# Nanobody substitutions against a DSBA-like thioredoxin domain protein

The target is a DSBA-like thioredoxin domain-containing protein from Rhodopirellula sp.

Target sequence: MSGSVAILYTDFVCPWCYIIEKELEPFITRDQLSIEYVYYPLHPETPDEGMTLNELFSGRNVDVEKAQQAIRLKAQTMGLKWTTRNHTYNSRNAQLLAKYLEGSEYHDAFRGQVFDAYFGRDKNISDPGLLSDIFLTLNIPGRNVRELLIDPDLNAILDADWNRCRSVGITGVPTLCYEDRYCVGAQNSDILRRLFDSGG

Starting nanobody, numbered sequentially along the chain: EVQLVESGGGLVQPGGSLRLSCTTSTSLLDILKIGWYRQAPGKQRELVASIFRNPDLTYADSMKGRFTISRDNARNTVFLEMNNLTTEDTAVYYCNALVPAAEGVYKSYWGQGTQVTVSS

The predicted pose of the binder on its target:
């Protein structure tokens, strides 16, 4: 168990990804599970200023209000912050900075702050100013955010994540892979336990 | 143990067509997702097309309309129709299925692959 790494395909604008991050916490802290995060482009064509959820799901048979109510109830049950939101935002900039922070002590806190900014406070996580404020709040040292966002090596690292999603055949998030076994979509802790116990 | 057997590969001229078949030892109605991947020499394996148990789900099509995936549930067979082939389509084509292993948990199974060679 402790030598194995689970792979989580994820995106910051995915509400069920926000949920599964919380569901995974006891496995990480108590069972010392390691997670490799691979970022997925859920809505890569979203403009920098964002778009409304109604526009995003236009022409898809989706009741946005009803879907939001179900997810809000689940988030509240788990103690996650949730605000009413009418927009989605481009997640690429946040993904780039998460890749930059991989392996550092700031990685988990940064990811948590990004999810909280979007789902908890309806903030535009594409905004370099917002992302700089998160770095400042977390006392993250080193290079400034605006330089990182245009760094060609960092962009290549994130592009490799997006290409890996295509190569593996990931068409939705969250997707969790442990060894040769998969959980697709949101899962509760009992199902996650089954996934990790089957590693034996 | 689920078995996947690919067939239909071979040598074809550029501009030609091939139909690949993947026959499974389990019902397609039990499989969450089944699809085709390919690996050209010296390249990473890549998704070509997939189909979900729920037919309303979107599947990836890396070749923009040249490749079509379909299924025959009665014969436990998934097909990849490949049209207007080019030399860049030369690869080993693999079938992959996500099959239930426990409630909410799926296991990935691969076939042995079938060679497609596009050459004049």
């Amino acid at each position: 168990m402790s030598g194995s790494v689970a792979i989580l395909y994820t995106d910051f604008v995915c509400p069920w990804c926000y949920i599964i991050e919380k569901e995974l916490e006891p496995f990480i802290t108590r069972d010392q599970l390691s997670i490799e995060y691979v970022y997925y482009p859920l809505h890569p064509e979203t403009p920098d200023e964002g778009m409304t959820l109604n526009e995003l799901f236009s022409g898809r048979n989706v009741d946005v209000e009803k879907a939001q109510q179900a997810i809000r109830l689940k988030a509240q049950t788990m103690g996650l912050k949730w605000t009413t939101r009418n927009h989605t935002y481009n997640s690429r900039n946040a993904q780039l900075l998460a890749k930059y922070l991989e392996g550092s002590e700031y990685h988990d806190a940064f990811r948590g702050q990004v999810f909280d900014a979007y789902f908890g406070r309806d903030k535009n996580i594409s905004d370099p100013g917002l992302l700089s404020d998160i770095f400042l709040t977390l006392n993250i040292p080193g290079r400034n955010v605006r330089e990182l966002l245009i760094d060609p090596d960092l962009n290549a690292i994130l592009d490799a994540d997006w290409n890996r999603c295509r190569s593996v055949g990931i068409t939705g998030v969250p997707t969790l892979c442990y060894e040769d076994r998969y959980c697709v979509g949101a899962q509760n802790s009992d199902i996650l336990r089954r996934l990790f116990d089957s590693g034996g | 143990e689920v078995q996947l057997v690919e067939s239909g590969g071979g040598l074809v001229q550029p501009g030609g067509s091939l139909r690949l078949s993947c026959t499974t030892s389990t019902s397609l109605l039990d499989i969450l997702k089944i699809g085709w991947y390919r690996q050209a020499p010296g390249k990473q394996r890549e998704l070509v097309a997939s189909i979900f148990r729920n037919p309303d789900l979107t599947y990836a099509d890396s070749m923009k309309g040249r490749f079509t995936i379909s299924r025959d549930n009665a014969r436990n067979t998934v097909f990849l129709e490949m049209n207007n082939l080019t030399t860049e389509d030369t690869a080993v084509y693999y079938c992959n299925a996500l099959v239930p292993a426990a409630e909410g948990v799926y296991k990935s199974y691969w076939g042995q692959g079938t060679q497609v060679t596009v050459s004049s």

All structures and all gains or losses in binding described here are computed predictions, and none has been checked by experiment.

## Trial 1: Glu103Pro

Glu103, in the binder's CDR3, forms a salt bridge with Arg194 on a target helix. Proline is predicted to be tolerated, with no clear gain, so the starting design stays. Pro103 rests against Arg194 and hydrogen-bonds to it through the backbone, while binder Lys107 loses its salt bridge and packing with target Asp180. These changes may roughly cancel.

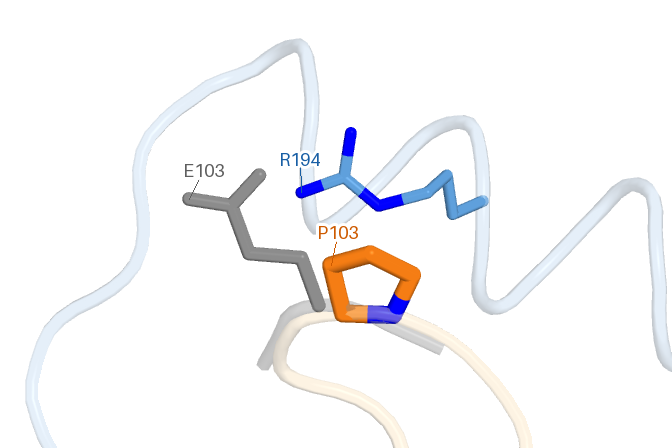
Glu103Pro beside target Arg194, with the old side chain in gray, the new one in orange and the target in blue. These views use one predicted model apiece and draw its polar contacts as dashes; the text follows the consensus of the predictions, so the two can differ.

## Trial 2: Ala101Leu and Glu103Pro

The same proline is paired with a substitution at CDR3 Ala101, which only grazes target Arg181. The pair is predicted to be advantageous and becomes the best design so far.

Leu101 lies against Arg181 and Pro103 again engages Arg194, although binder Leu32 and Tyr37 lose their packing with target Val184 and Gly169, respectively. Since proline alone is neutral, the gain probably depends on leucine, which can cover the nonpolar stem of an arginine.

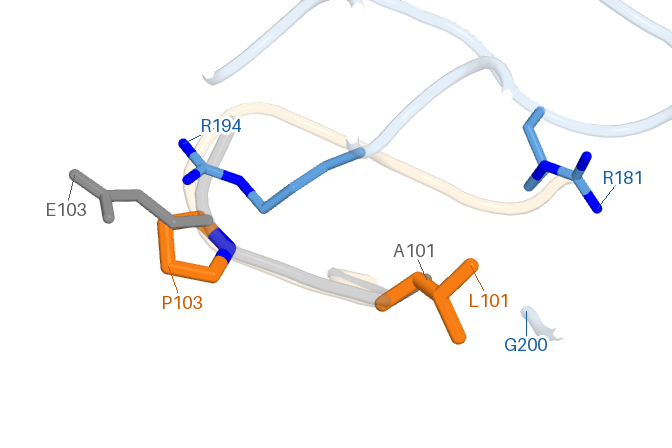
Ala101Leu and Glu103Pro with target Arg181 and Arg194.

## Trial 3: Leu98Phe, Lys107Tyr and Ser108Leu

In CDR3, Leu98 and Ser108 lean on target Tyr182. Ser108 also pairs its backbone with target Asp180, the salt-bridge partner of Lys107. The combination is predicted to be very damaging, and no reliable complex emerges. Lost charge pairing or crowding near Tyr182 could be responsible.

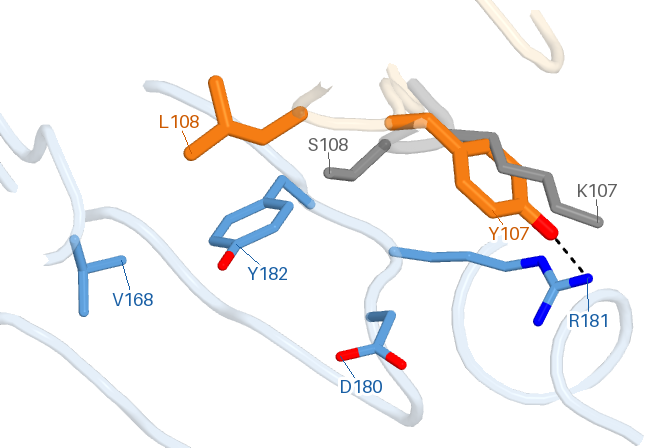
Lys107Tyr and Ser108Leu near target Asp180, Arg181 and Tyr182.

## Trial 4: Tyr106Val

CDR3 Tyr106 makes a main-chain hydrogen bond with Tyr182 on a target strand. The valine variant is a poorer predicted binder and cannot be placed with confidence. Valine could make the same bond, so the tyrosine side chain may have another role, perhaps supporting the loop.

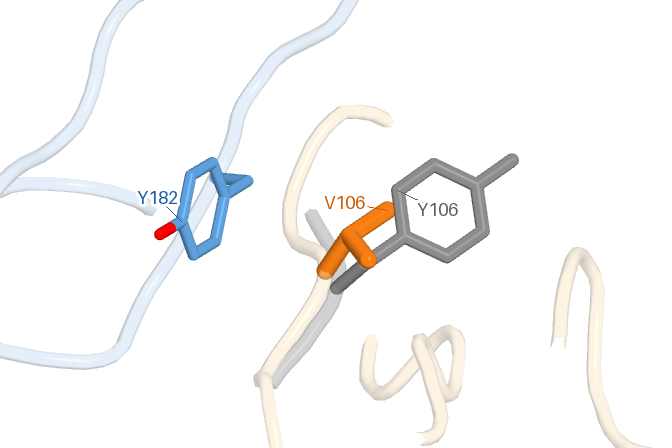
Tyr106Val, overlaid on the earlier design's pose, beside target Tyr182.

## Trial 5: Pro55Gly

Pro55, in CDR2, has no lasting contact with the target. Glycine is predicted to be helpful and joins the best design so far. It makes no lasting contact either, so any explanation is indirect: a freer backbone may let CDR2 settle more comfortably.

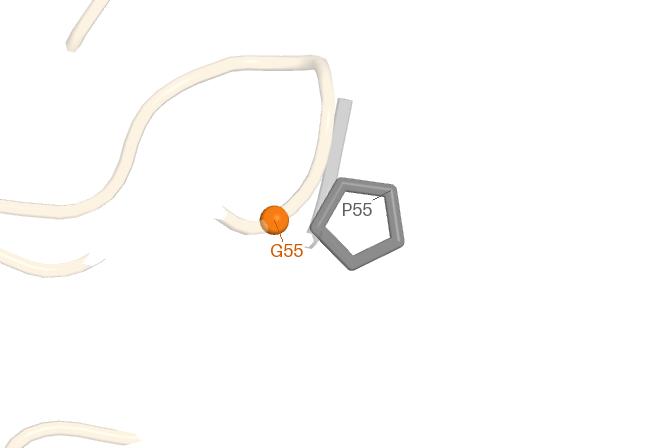
Pro55Gly, with no target residue close enough to be drawn.

## Trial 6: Gly104Pro and Lys107Met

CDR3 Gly104 brushes target Tyr182, Cys183, Gln187 and Ile191, and Lys107 pairs with target Asp180. The calculation strongly disfavors the double substitution and gives no dependable binding mode. Proline restricts the backbone and methionine cannot form the salt bridge, so either could be at fault.

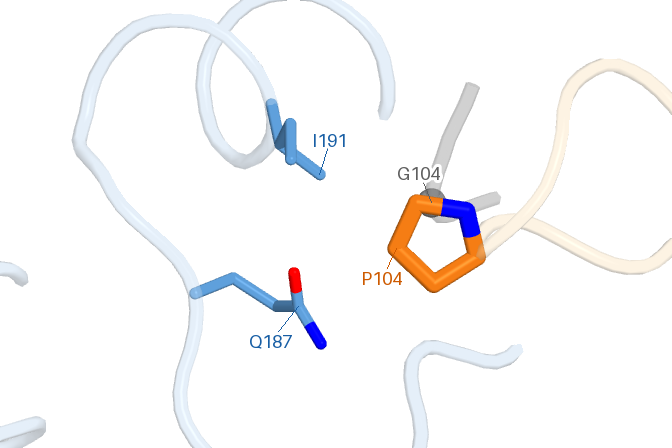
Gly104Pro near target Gln187 and Ile191.

## Trial 7: Val105Pro and Tyr106His

Binder Val105 nestles among target Arg181, Arg194 and Leu195, next to the backbone link between Tyr106 and target Tyr182. Changing both is predicted to be very harmful, leaving the pose uncertain. Proline may distort this strand-like stretch, and histidine may be a poor stand-in for tyrosine.

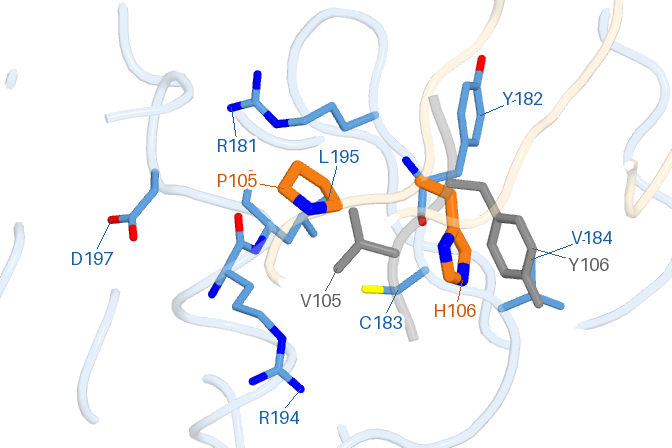
Val105Pro and Tyr106His, overlaid on the earlier pose, near target Arg181, Tyr182, Arg194 and Leu195.

## Trial 8: Phe52Met, Thr58Leu and Ser108Asn

In CDR2, Phe52 skims Thr171 on a target loop and Thr58 sits against it. Ser108 contacts target Asp180 and Tyr182. This variant is a much poorer predicted binder, with no trustworthy pose. Two separate patches change together, so the cause cannot be located.

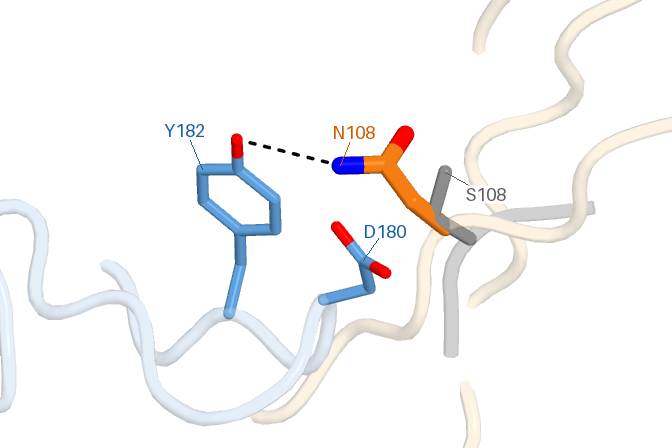
Ser108Asn beside target Asp180 and Tyr182.

## Trial 9: Val105Gly and Tyr106Thr

Val105 fills the space by target Arg181, Arg194 and Leu195, while Tyr106 bonds to the backbone of target Tyr182. Shrinking both is predicted to be severely damaging, and the binder finds no convincing position. Removing a nonpolar anchor and the neighboring ring plausibly loosens CDR3.

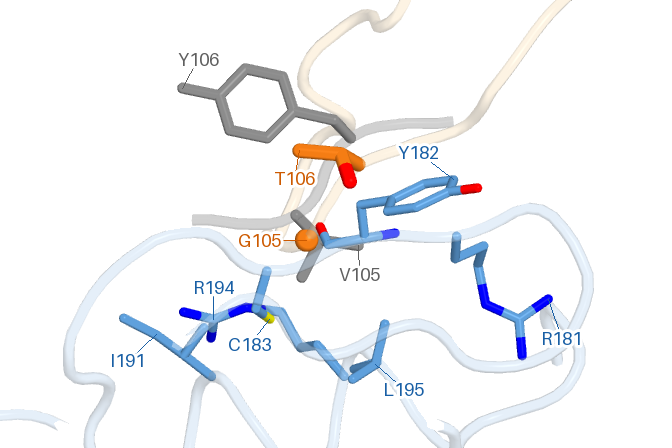
Val105Gly and Tyr106Thr, overlaid on the earlier pose, near target Arg181, Tyr182, Arg194 and Leu195.

## Trial 10: Tyr106Met

Tyr106, the backbone partner of target Tyr182, is the only residue changed. Methionine is strongly disfavored by the calculation. Yet Met106 keeps the hydrogen bond and adds packing with target Tyr182 and Val184, so the contacts do not explain the loss. With both valine and methionine falling short, the rigid aromatic side chain may matter for the shape of CDR3.

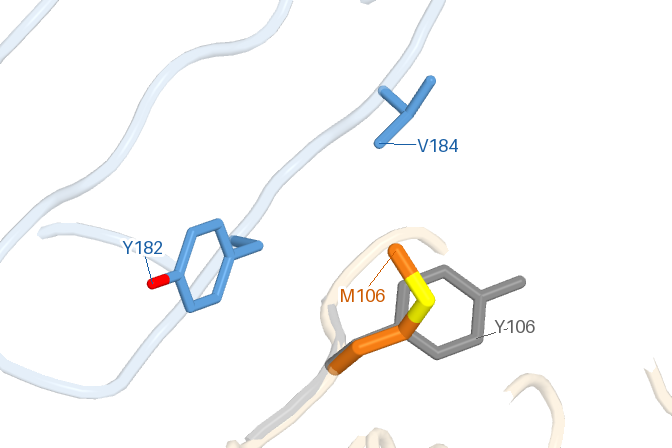
Tyr106Met with target Tyr182 and Val184.

## Trial 11: Gly104His, Tyr106Thr and Ser108Ala

Gly104 lies close to target Gln187 and Ile191, while Tyr106 and Ser108 pair with the backbone of target Tyr182 and Asp180, respectively. The set is predicted to be highly harmful and yields no reliable complex. Losing the tyrosine might suffice, though histidine could also crowd the loop.

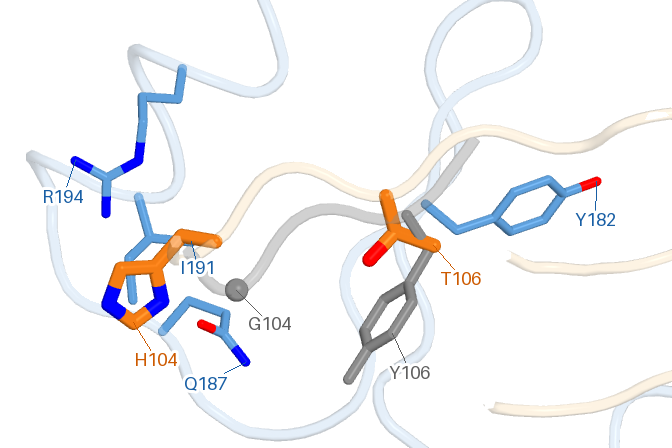
Gly104His and Tyr106Thr, overlaid on the earlier pose, near target Tyr182, Gln187 and Ile191.

## Trial 12: Leu98Ile

Binder Leu98 rests on target Tyr182. Its isomer makes a far poorer predicted binder whose placement is uncertain. Size and hydrophobicity hardly change, which suggests that shape matters: isoleucine branches nearer the backbone and may fit badly at the base of CDR3.

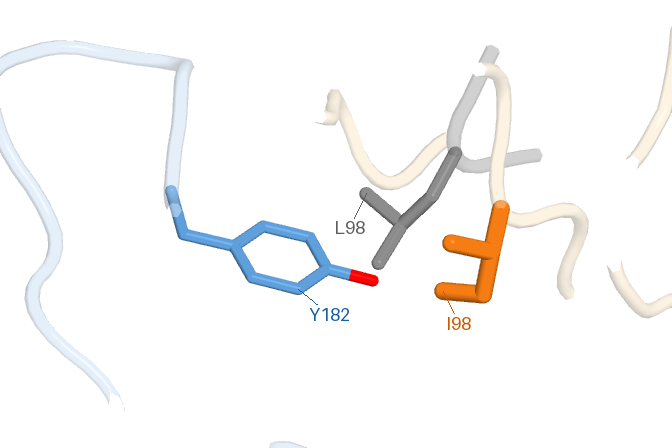
Leu98Ile beside target Tyr182.

## Trial 13: Val105Lys and Tyr106Val

Val105 contacts target Arg181, Arg194 and Leu195, and Tyr106 bonds to target Tyr182. The calculation heavily disfavors this pair and settles on no clear pose. Tyr106Val is already unfavorable alone, and lysine may add repulsion from the target's arginines.

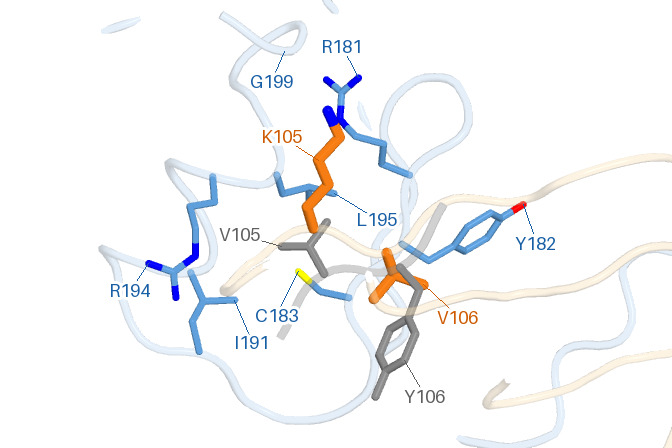
Val105Lys and Tyr106Val, overlaid on the earlier pose, near target Arg181, Tyr182, Arg194 and Leu195.

## Trial 14: Gly104Leu

Gly104 makes only glancing contact with target Tyr182, Cys183, Gln187 and Ile191. Leucine is predicted to be very damaging, with no credible binding mode. There may be no room for a side chain, or the loop may need backbone angles that only glycine readily adopts. Either would also fit the proline and histidine variants.

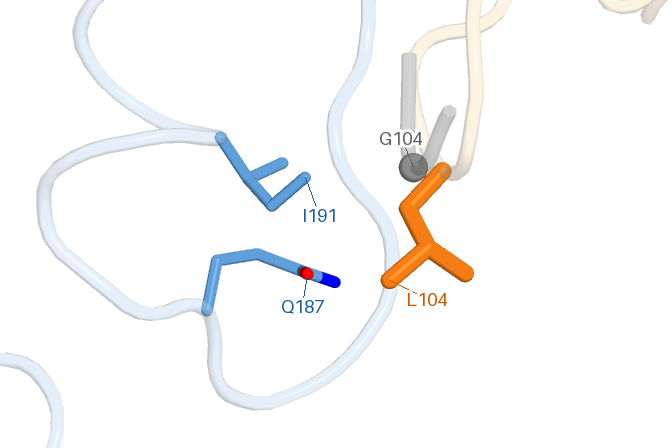
Gly104Leu near target Gln187 and Ile191.

## Trial 15: Phe52Leu, Arg53Leu and Val99Ala

CDR2 Phe52 lightly touches target Thr171, while Arg53 and CDR3 Val99 have no persistent target contact. Together the substitutions are predicted to be advantageous, and all three enter the best design so far. Leu52 still only grazes Thr171, and the other two make no lasting contact. The gain may come from within the binder and cannot be assigned to one substitution.

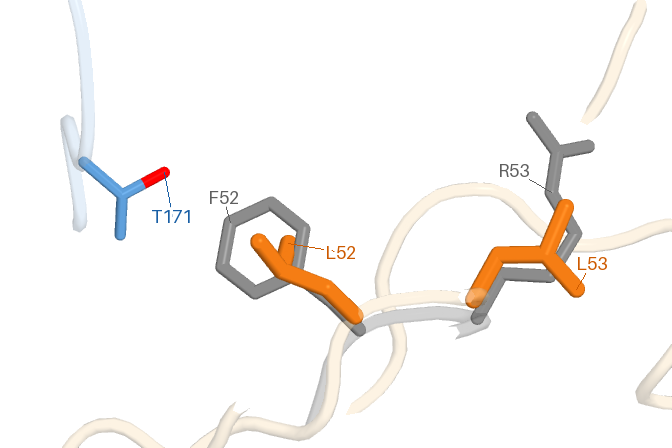
Phe52Leu and Arg53Leu near target Thr171.

## Trial 16: Leu52Phe, Leu53Ala and Val105Ile

Binder Leu52 skims target Thr171, Leu53 has no stable contact, and Val105 now rests on target Arg194 and Leu195. The result is a much poorer predicted binder.

Phe52 presses on Thr171, Ala53 stays unengaged, and Ile105 adds contact with target Arg181. However, binder Leu47 loses its backbone bond to target Ser167, Pro103 its packing with Arg194, and Lys107 its packing with Asp180. The bulkier residues may shift the binder, but no single cause is isolated.

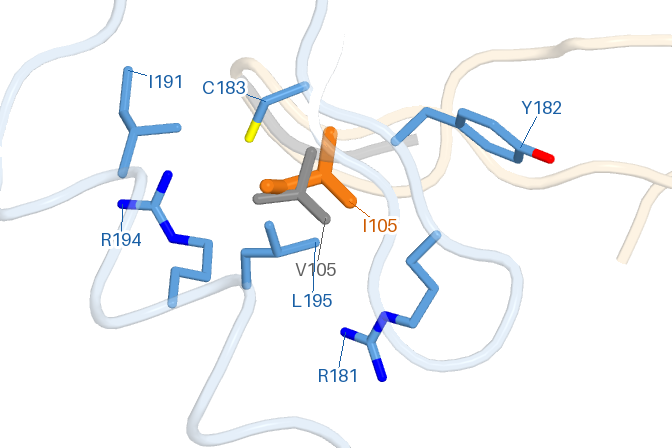
Val105Ile among target Arg181, Arg194 and Leu195.

## Trial 17: Leu98Pro

The substitution again falls on Leu98, which lies against target Tyr182. Proline is predicted to be very harmful. Pro98 still touches Tyr182, and binder Ala102 and Tyr106 gain packing with target Arg194 and Tyr182, respectively, while Ser108 loses its packing with Tyr182. As with isoleucine, a change of shape near the backbone may unsettle CDR3.

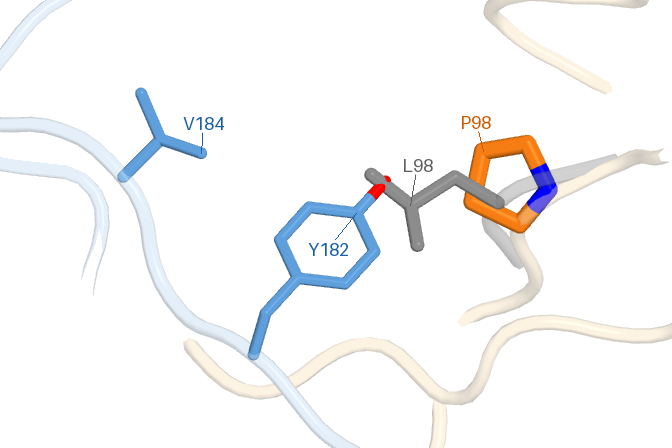
Leu98Pro with target Tyr182 and Val184.

## The resulting design

The overall best comes from trial 15 and carries Phe52Leu, Arg53Leu, Pro55Gly, Val99Ala, Ala101Leu and Glu103Pro. It is a far better predicted binder than the start, with a moderately confident modelled interface.

Final sequence: EVQLVESGGGLVQPGGSLRLSCTTSTSLLDILKIGWYRQAPGKQRELVASILLNGDLTYADSMKGRFTISRDNARNTVFLEMNNLTTEDTAVYYCNALAPLAPGVYKSYWGQGTQVTVSS

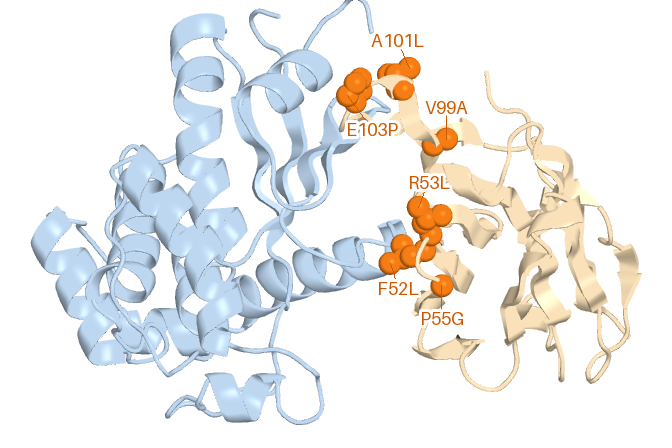
The final complex, with the target in pale blue, the binder in pale orange and the substituted side chains as orange spheres.

## What this target wants

The predictions favor a CDR3 that runs along target Asp180 to Tyr182, held by backbone bonds from binder Ser108 and Tyr106. They favor keeping tyrosine at 106, leucine at 98 against Tyr182, and glycine at 104. The positive Lys107 complements target Asp180, though it is never changed alone.

Target Arg181, Arg194 and Leu195 suit modest nonpolar side chains, as in binder Leu101, Pro103 and Val105. A salt bridge to Arg194 appears dispensable. Untested supporting contacts come from binder Lys33, Tyr37 and Leu47, which bond to the target backbone from Ser167 to Gly169, and from Leu32 against target Val184.

The calculations argue against bulk at 104, reshaping 98, replacing Tyr106, and changing several residues from 104 to 108 at once. Added contacts alone do not ensure better predicted binding, and the favored substitutions lie at the edge of the interface or away from it.